A lysine projected from a helix of the target, the YjcQ protein of Flavonifractor plautii, into the middle of the site studied here. The starting binder, a nanobody of 125 residues, lay across it with its third complementarity-determining loop, CDR3. All structures and effects described here were computed, with nothing measured in a lab.

Target sequence: MEEYLNVYRCFYRVVGQLVARREFLTYQRQTSNSKAYEIAPARSVKELLEEQPLEQAQNMLQVWAAAGLVEAEPEIVVNTTVQGRTVRAIRFQRAAVSLVKDFIY

Starting nanobody: QVQLVESGGGLVQTGGSLRLSCAASGRTISDYAVGWFRQAPGKEREFVSSINGSGSSTFYANSVKGRFTISRDNAKNTVYLQMNSLKAEDTAVYYCAAEEDPDSTTRLEYFYEYWGQGTQVTVSS

The predicted pose of the binder on its target:
């Protein structure tokens, strides 16, 4: 039970930092499955997760994917193209990011 | 694209030692952080150890700290895992993995892009 609360606290903290640092690479053109995502560089997410204790961070992306907070198909960390450059990225569900934004302000 | 091949696994008695090698080809391994992961039967794959591209920074899982040593020889394009004081719970398939971020020592497996096929380590009592 407390582990679920820690998962969402970690999600809110990480996404809140990505928002504050303007690291989402949100592009209006969506992926082929028509889901709406906010895209963040994988390096930025990795750095923020590594601020957490190992036992909390080691499976966090898998847990977020299982909770529907990040896209997992075909993979959680994917190559995507932003302005002609290939970027390794994580696709955050736009609705989940919006909830974090509303919580902050 | 970098290709990784592990070797050095085998059968060893409790208290013994093994040295695993991760030989890279296709690219110089110095451009990559390298991690070792292991998967025991019926368990999820877990982090063991990592080393950055220069070898100046290393990281270890608590369960192996003090017993295992990661190192690299960039001239041989190879990363090593020296495993001492082996225990039954160290029995697993060991994988090396590389991330094209030479400043990294991440323990988070989802950031490693290239993986070897694994080498079996069996520790018997």
């Amino acid at each position: 039970m407390e582990e679920y609360l820690n998962v969402y606290r970690c999600f809110y903290r990480v996404v809140g930092q990505l928002v504050a640092r303007r690291e989402f690479l949100t592009y209006q053109r969506q992926t082929s499955n028509s889901k709406a995502y906010e895209i963040a560089p994988a390096r930025s997410v990795k750095e923020l997760l590594e601020e957490q204790p190992l036992e909390q961070a080691q499976n966090m992306l898998q847990v977020w994917a299982a909770a529907g907070l990040v896209e997992a198909e075909p993979e959680i960390v994917v190559n995507t193209t932003v302005q002609g450059r290939t970027v390794r990225a994580i696709r955050f569900q736009r609705a989940a990011v919006s909830l974090v934004k509303d919580f902050i302000y | 694209q970098v290709q990784l091949v592990e070797s050095g696994g085998g059968l060893v008695q409790t208290g013994g030692s093994l040295r695993l090698s991760c030989a890279a080809s296709g690219r110089t391994i110095s451009d990559y952080a390298v991690g070792w992961f292991r998967q025991a039967p019926g368990k999820e794959r877990e982090f063991v150890s990592s080393i950055n591209g220069s070898g100046s920074s290393t990281f270890y899982a608590n369960s192996v700290k003090g017993r295992f040593t990661i190192s690299r020889d960039n001239a041989k394009n190879t990363v090593y895992l020296q495993m001492n004081s082996l225990k039954a719970e160290d029995t697993a398939v060991y994988y090396c993995a590389a991330e094209e971020d030479p400043d990294s020592t991440t323990r988070l497996e989802y950031f490693y892009e290239y993986w070897g096929q694994g080498t079996q380590v069996t520790v018997s009592s």

Residues are numbered sequentially along each chain, without an antibody numbering scheme. The central lysine was the target's Lys46. Every mutation was made in the binder, and each trial was compared with the baseline, the best design up to that point.

Trial 1 made Phe111Ile. The binder's phenylalanine had rested against the target's Ala42, Leu61, Ile90 and Lys46, a largely nonpolar patch. The result was a large predicted loss, and the complex could no longer be modelled reliably. Isoleucine is also hydrophobic, but it is shorter and branches near the backbone, so it probably could not cover the same surface as a flat ring.

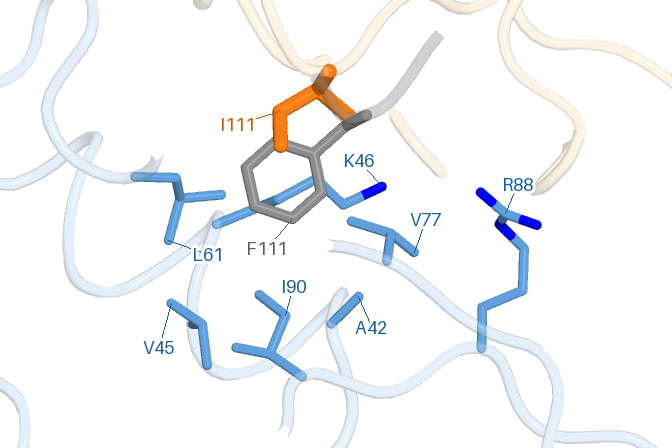
Phe111Ile among the target's Ala42, Lys46, Leu61 and Ile90, with the old side chain in gray, the new one in orange and target residues in blue. In every panel, a dashed line is a polar contact in that particular model; the text counts only contacts that most of the models share.

Trial 2 tested Glu99Gln, at a glutamate that lay against the target's Lys46 and formed a salt bridge with it. Predicted binding was much weaker, with no dependable placement of the binder. Glutamine keeps nearly the same shape and can still form hydrogen bonds, which suggests that the negative charge was what mattered.

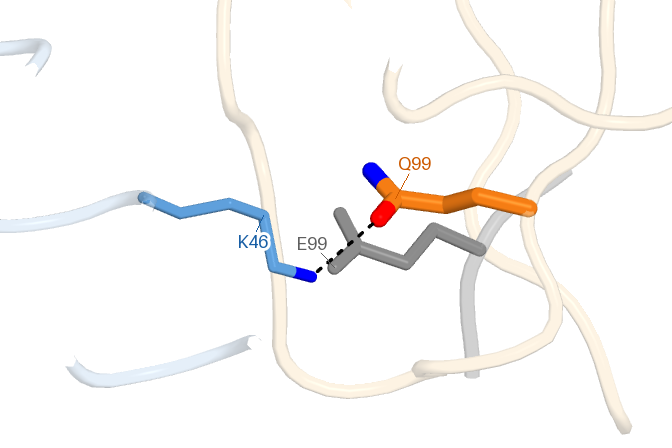
Glu99Gln beside the target's Lys46.

In trial 3 the mutation was Thr106Leu. The threonine had touched the target's Lys46 and hydrogen-bonded to its Glu50. This change was predicted to impair binding severely and left the new contacts uncertain. Leucine removes a hydroxyl and adds nonpolar bulk, which may be hard to accommodate beside two charged side chains.

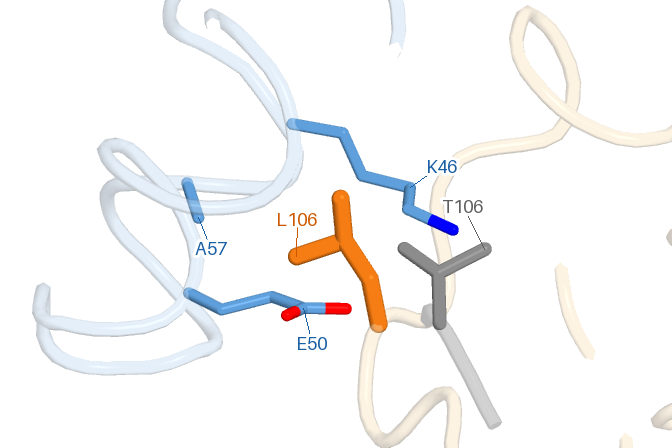
Thr106Leu near the target's Lys46 and Glu50.

Trial 4 combined Asp101Arg/Arg107Met. The aspartate had formed salt bridges with the target's Arg43 and Lys46, while the arginine had hydrogen-bonded to the backbone of the target's Gln52 and leaned on Leu54. The variant was a far poorer predicted binder, without a trustworthy bound structure. Placing a positive charge opposite two others was a plausible cause, but methionine also gave up a hydrogen bond, and the effects could not be separated.

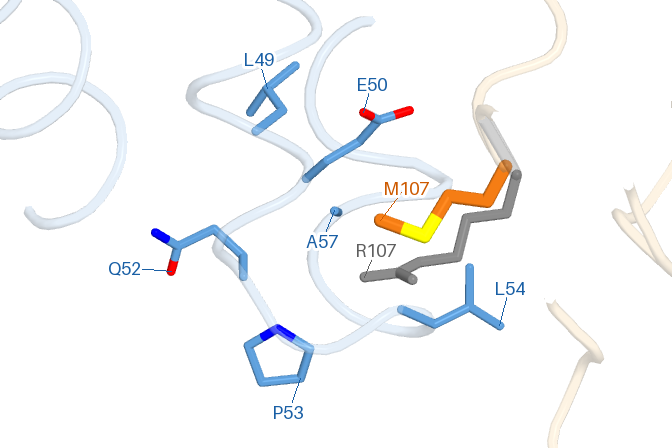
Arg107Met near the target's Gln52 and Leu54.

Trial 5 paired Glu99Gln/Thr106Leu, altering both the salt bridge to the target's Lys46 and the hydrogen bond to its Glu50. Together they were computed to be strongly unfavorable, and the binder's position was again unresolved. Each had caused a large predicted loss alone, and there was no sign that one compensated for the other.

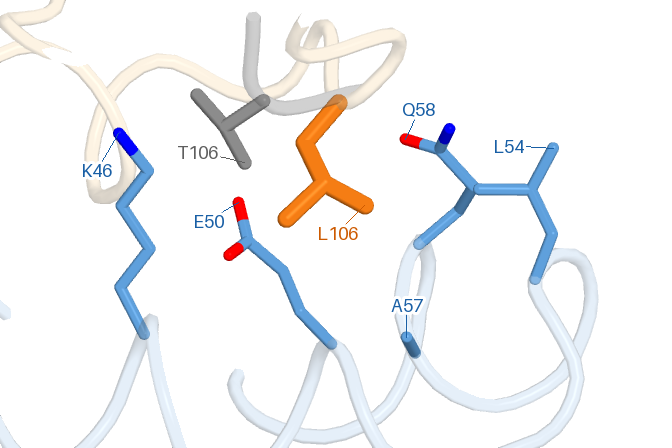
Thr106Leu, from the double mutant, with the target's Lys46 and Glu50.

Trial 6 introduced Thr106Pro at the same threonine, the neighbor of the target's Lys46 and Glu50. Predicted binding was essentially unchanged, and the baseline was retained. Proline made little contact with either residue, and the binder's Ser104 lost its hydrogen bond to Lys46. However, the binder's Arg107 now lay against the target's Glu50 and formed backbone hydrogen bonds with it. The threonine hydroxyl was therefore dispensable in this setting, perhaps because compact, rigid proline favored a loop shape that let a neighbor compensate.

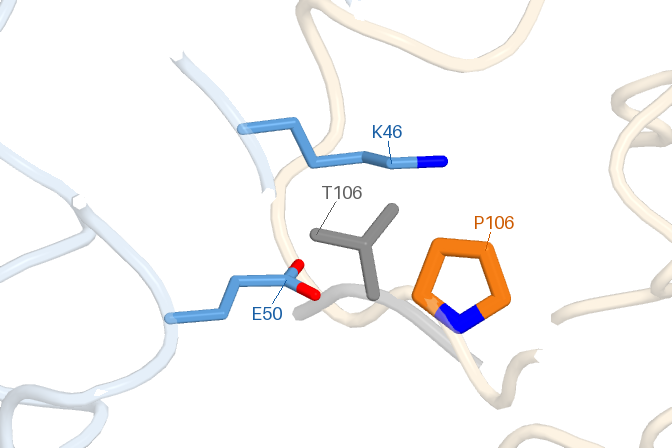
Thr106Pro next to the target's Lys46 and Glu50.

Trial 7 made Phe111Tyr/Glu113Asp. The phenylalanine had covered the target's patch around Leu61 and Ile90, and the glutamate had run alongside the target's Arg88 in a salt bridge. Although both substitutions were conservative, they brought a large predicted loss, and no reliable arrangement emerged. Tyrosine might have pushed a hydroxyl into nonpolar surroundings, or aspartate might have been too short to reach the arginine. Either or both could have been responsible.

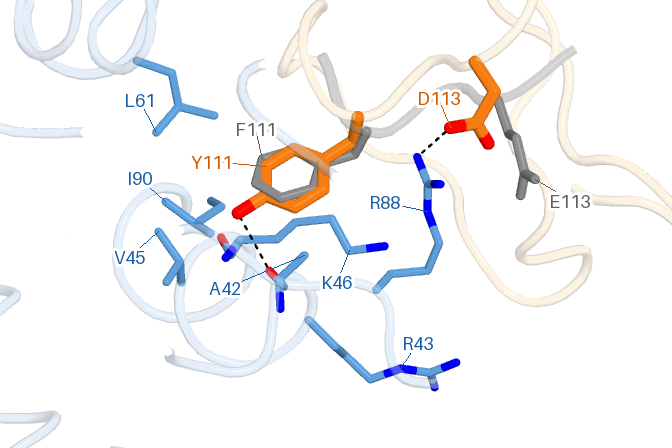
Phe111Tyr/Glu113Asp with the target's Lys46, Leu61, Arg88 and Ile90.

Trial 8 tested Thr106Val/Tyr110Phe. The threonine had hydrogen-bonded to the target's Glu50, and the tyrosine had lain against the target's Leu61 and Gln62, hydrogen-bonding to the latter. Predicted binding fell sharply, and the modelled interface was too uncertain to read. Each mutation removes a hydroxyl while roughly preserving shape, so lost polar contacts were a reasonable explanation, though neither could be singled out.

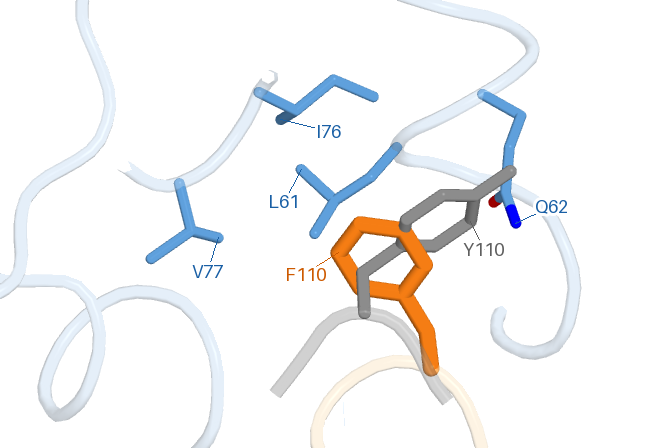
Tyr110Phe near the target's Leu61 and Gln62.

Asp101Leu, in trial 9, replaced the aspartate that paired with the target's Arg43 and Lys46. It was computed to be highly unfavorable and gave no credible docked structure. Leucine branches much as aspartate does but has no charge, so it presumably left those basic side chains without a shared partner.

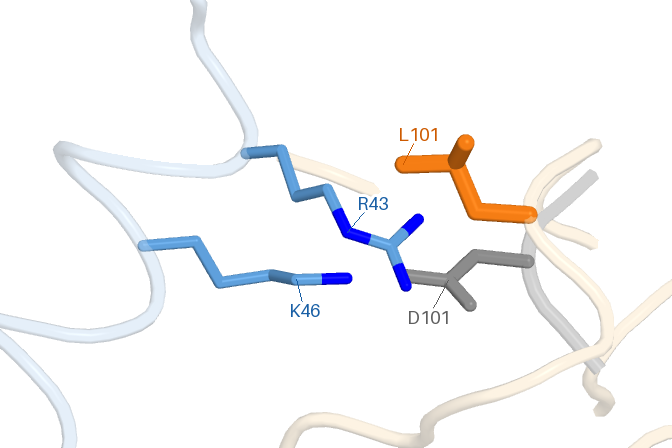
Asp101Leu facing the target's Arg43 and Lys46.

Trial 10 joined Glu99Asp/Leu108Phe. The glutamate had paired with the target's Lys46, and the leucine had nestled among the target's Leu49, Ala57 and Gln58. This was a poorer predicted binder, though by less than the earlier losses, and its contacts could not be assigned. Aspartate keeps the charge with a shorter reach, while phenylalanine needs more room than leucine. Either could have disturbed the fit.

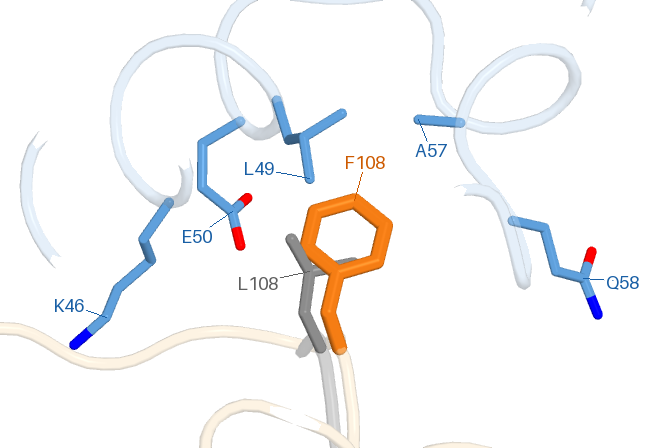
Leu108Phe among the target's Leu49, Ala57 and Gln58.

Trial 11 made Phe111Glu, exchanging the ring that touched the target's Ala42, Lys46, Leu61 and Ile90 for an acid. A large predicted loss followed, with no convincing binding geometry. Despite the nearby lysine, this spot seemed to call for nonpolar contact. Burying a carboxylate also means stripping away its water, which is costly.

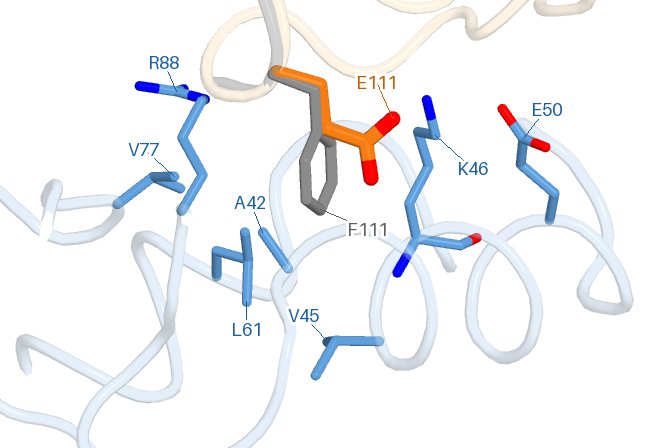
Phe111Glu, with the variant laid onto the baseline's pose, near the target's Ala42, Lys46 and Leu61.

Trial 12 tested Asp101Lys at the aspartate opposite the target's Arg43 and Lys46. The mutation was predicted to impair binding greatly, and the binder could not be placed with confidence. Charge repulsion was likely, but neutral leucine had also fared badly here, so losing the acid may have been enough.

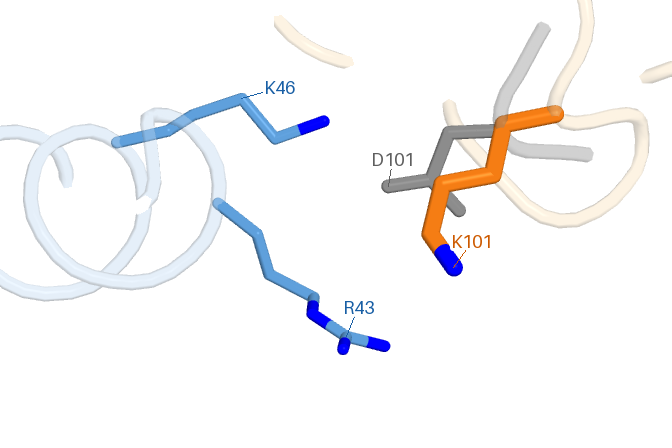
Asp101Lys opposite the target's Arg43 and Lys46.

In trial 13, Thr106Ile replaced the threonine beside the target's Lys46 and Glu50. Predicted binding was weaker, though less drastically than with leucine, and the structure was uncertain. Isoleucine shares threonine's branching near the backbone, which may have softened the loss. Since proline had been tolerated, bulk and loop shape offered a better explanation than the missing hydroxyl alone.

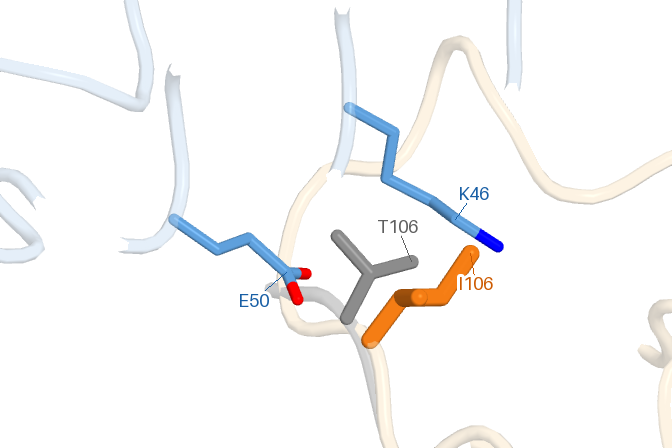
Thr106Ile beside the target's Lys46 and Glu50.

Trial 14 made Phe111Leu, again at the ring covering the target's Ala42, Lys46, Leu61 and Ile90. It produced a far poorer predicted binder whose contacts could not be trusted. With both leucine and isoleucine falling short, hydrophobicity alone appeared insufficient, and the ring's size and flatness probably mattered.

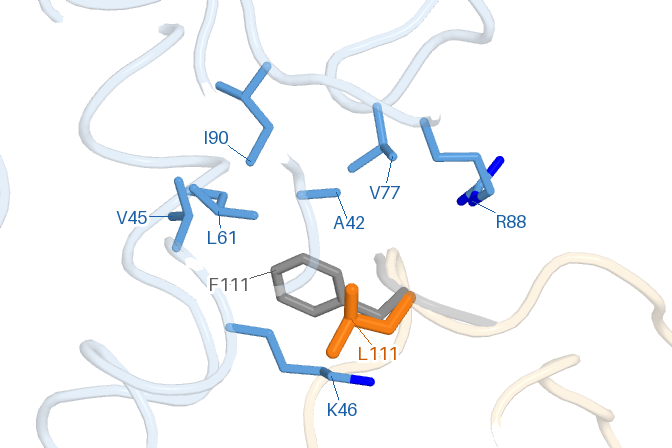
Phe111Leu, with the variant superimposed on the baseline's pose, among the target's Ala42, Lys46, Leu61 and Ile90.

Trial 15 tested Glu109Arg, at a CDR3 glutamate that had made no consistent contact with the target. It gave a predicted gain and became the baseline. The arginine hydrogen-bonded to the target's Asn59 and Gln62 and to the backbone of Gln58. Nearby, the binder's Arg107 gained backbone hydrogen bonds with the target's Glu50, which the binder's Leu108 now touched as well. Arginine's length and hydrogen-bond donors probably suited this polar stretch of helix, turning an idle position into part of the interface.

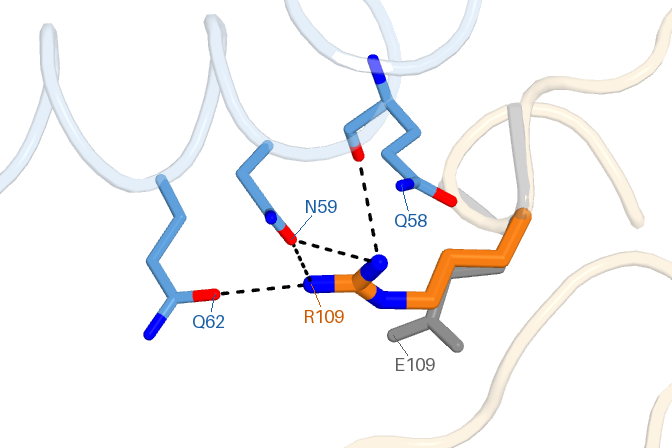
Glu109Arg with the target's Gln58, Asn59 and Gln62.

Trial 16 added Arg107Tyr. In the new baseline, this arginine had formed backbone hydrogen bonds with the target's Glu50 and rested on its Leu54. The mutation was predicted to improve binding and was carried forward. Tyrosine hydrogen-bonded to the backbone of the target's Leu49 and Gln52 and lay against Glu50, Leu54, Ala57 and Gln58. The binder's Phe59 also reached the target's Leu54, its Phe47 made a backbone hydrogen bond with the target's Gln58, and its Leu108 traded contact with the target's Ala57 for Lys46. The ring likely filled the space where two helices meet, while its hydroxyl satisfied exposed backbone groups.

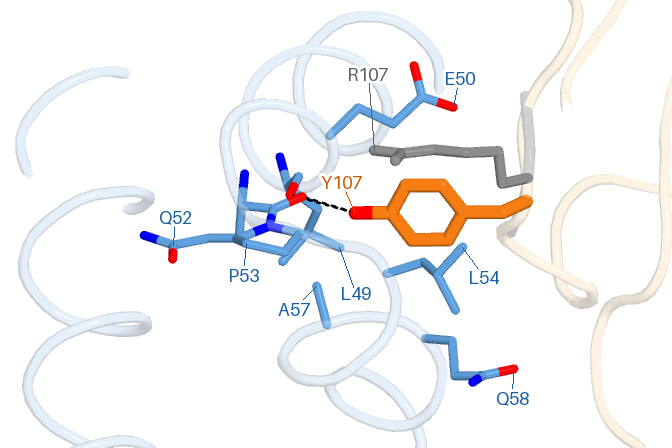
Arg107Tyr among the target's Leu49, Glu50, Gln52, Leu54, Ala57 and Gln58.

Trial 17 combined Val34Met/Tyr110Asn. The valine, in CDR1, had no lasting target contact. The tyrosine had touched the target's Leu61, Gln62 and Ile76 and hydrogen-bonded to the Gln62 backbone. Predicted binding was stronger, and both mutations were kept. Methionine likewise stayed out of the interface, while asparagine touched the target's Leu61 and hydrogen-bonded to its Gln62. The binder's Arg109 now rested on that glutamine instead of hydrogen-bonding to it, and Tyr107 gained a backbone hydrogen bond with the target's Glu50. A smaller polar residue may have let the loop settle, or methionine may have acted from within the nanobody. The contacts did not show which.

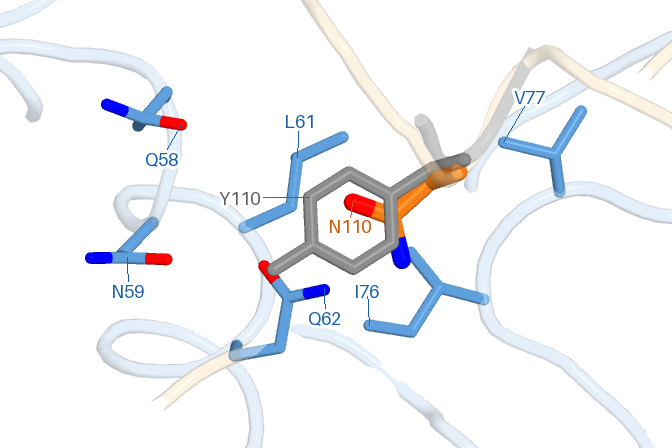
Tyr110Asn near the target's Leu61 and Gln62.

The best design overall was therefore Val34Met/Arg107Tyr/Glu109Arg/Tyr110Asn, a far better predicted binder than the start, with a confidently modelled interface.

Final nanobody: QVQLVESGGGLVQTGGSLRLSCAASGRTISDYAMGWFRQAPGKEREFVSSINGSGSSTFYANSVKGRFTISRDNAKNTVYLQMNSLKAEDTAVYYCAAEEDPDSTTYLRNFYEYWGQGTQVTVSS

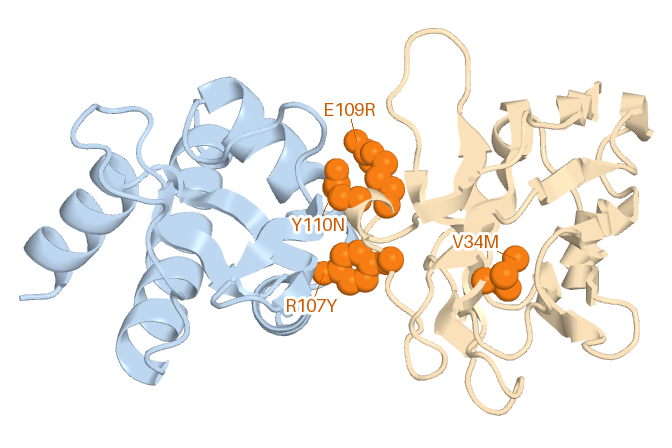
The final complex, with the target in pale blue, the binder in pale orange and the side chains that differ from the start as orange spheres.

Taken together, the predictions favored a binder that met the target's Lys46 and Arg43 with acids, glutamate at 99 and aspartate at 101, and covered the neighboring nonpolar patch with phenylalanine at 111. They favored a compact residue at binder position 106, threonine or proline, and tyrosine at 107 to combine ring contact with hydrogen bonds to the target's backbone. Along the target's Gln58, Asn59 and Gln62, the preferred side chains were polar: arginine at 109 and, tested only alongside Met34, asparagine at 110. The binder's Leu108 and Glu113 kept their contacts with the target's Leu49 and Arg88 respectively, though neither was tested alone. The changes to avoid, according to these predictions, were removing or reversing the charges facing the lysine, putting leucine or isoleucine at 106, and replacing the ring at 111 with an aliphatic or acidic side chain.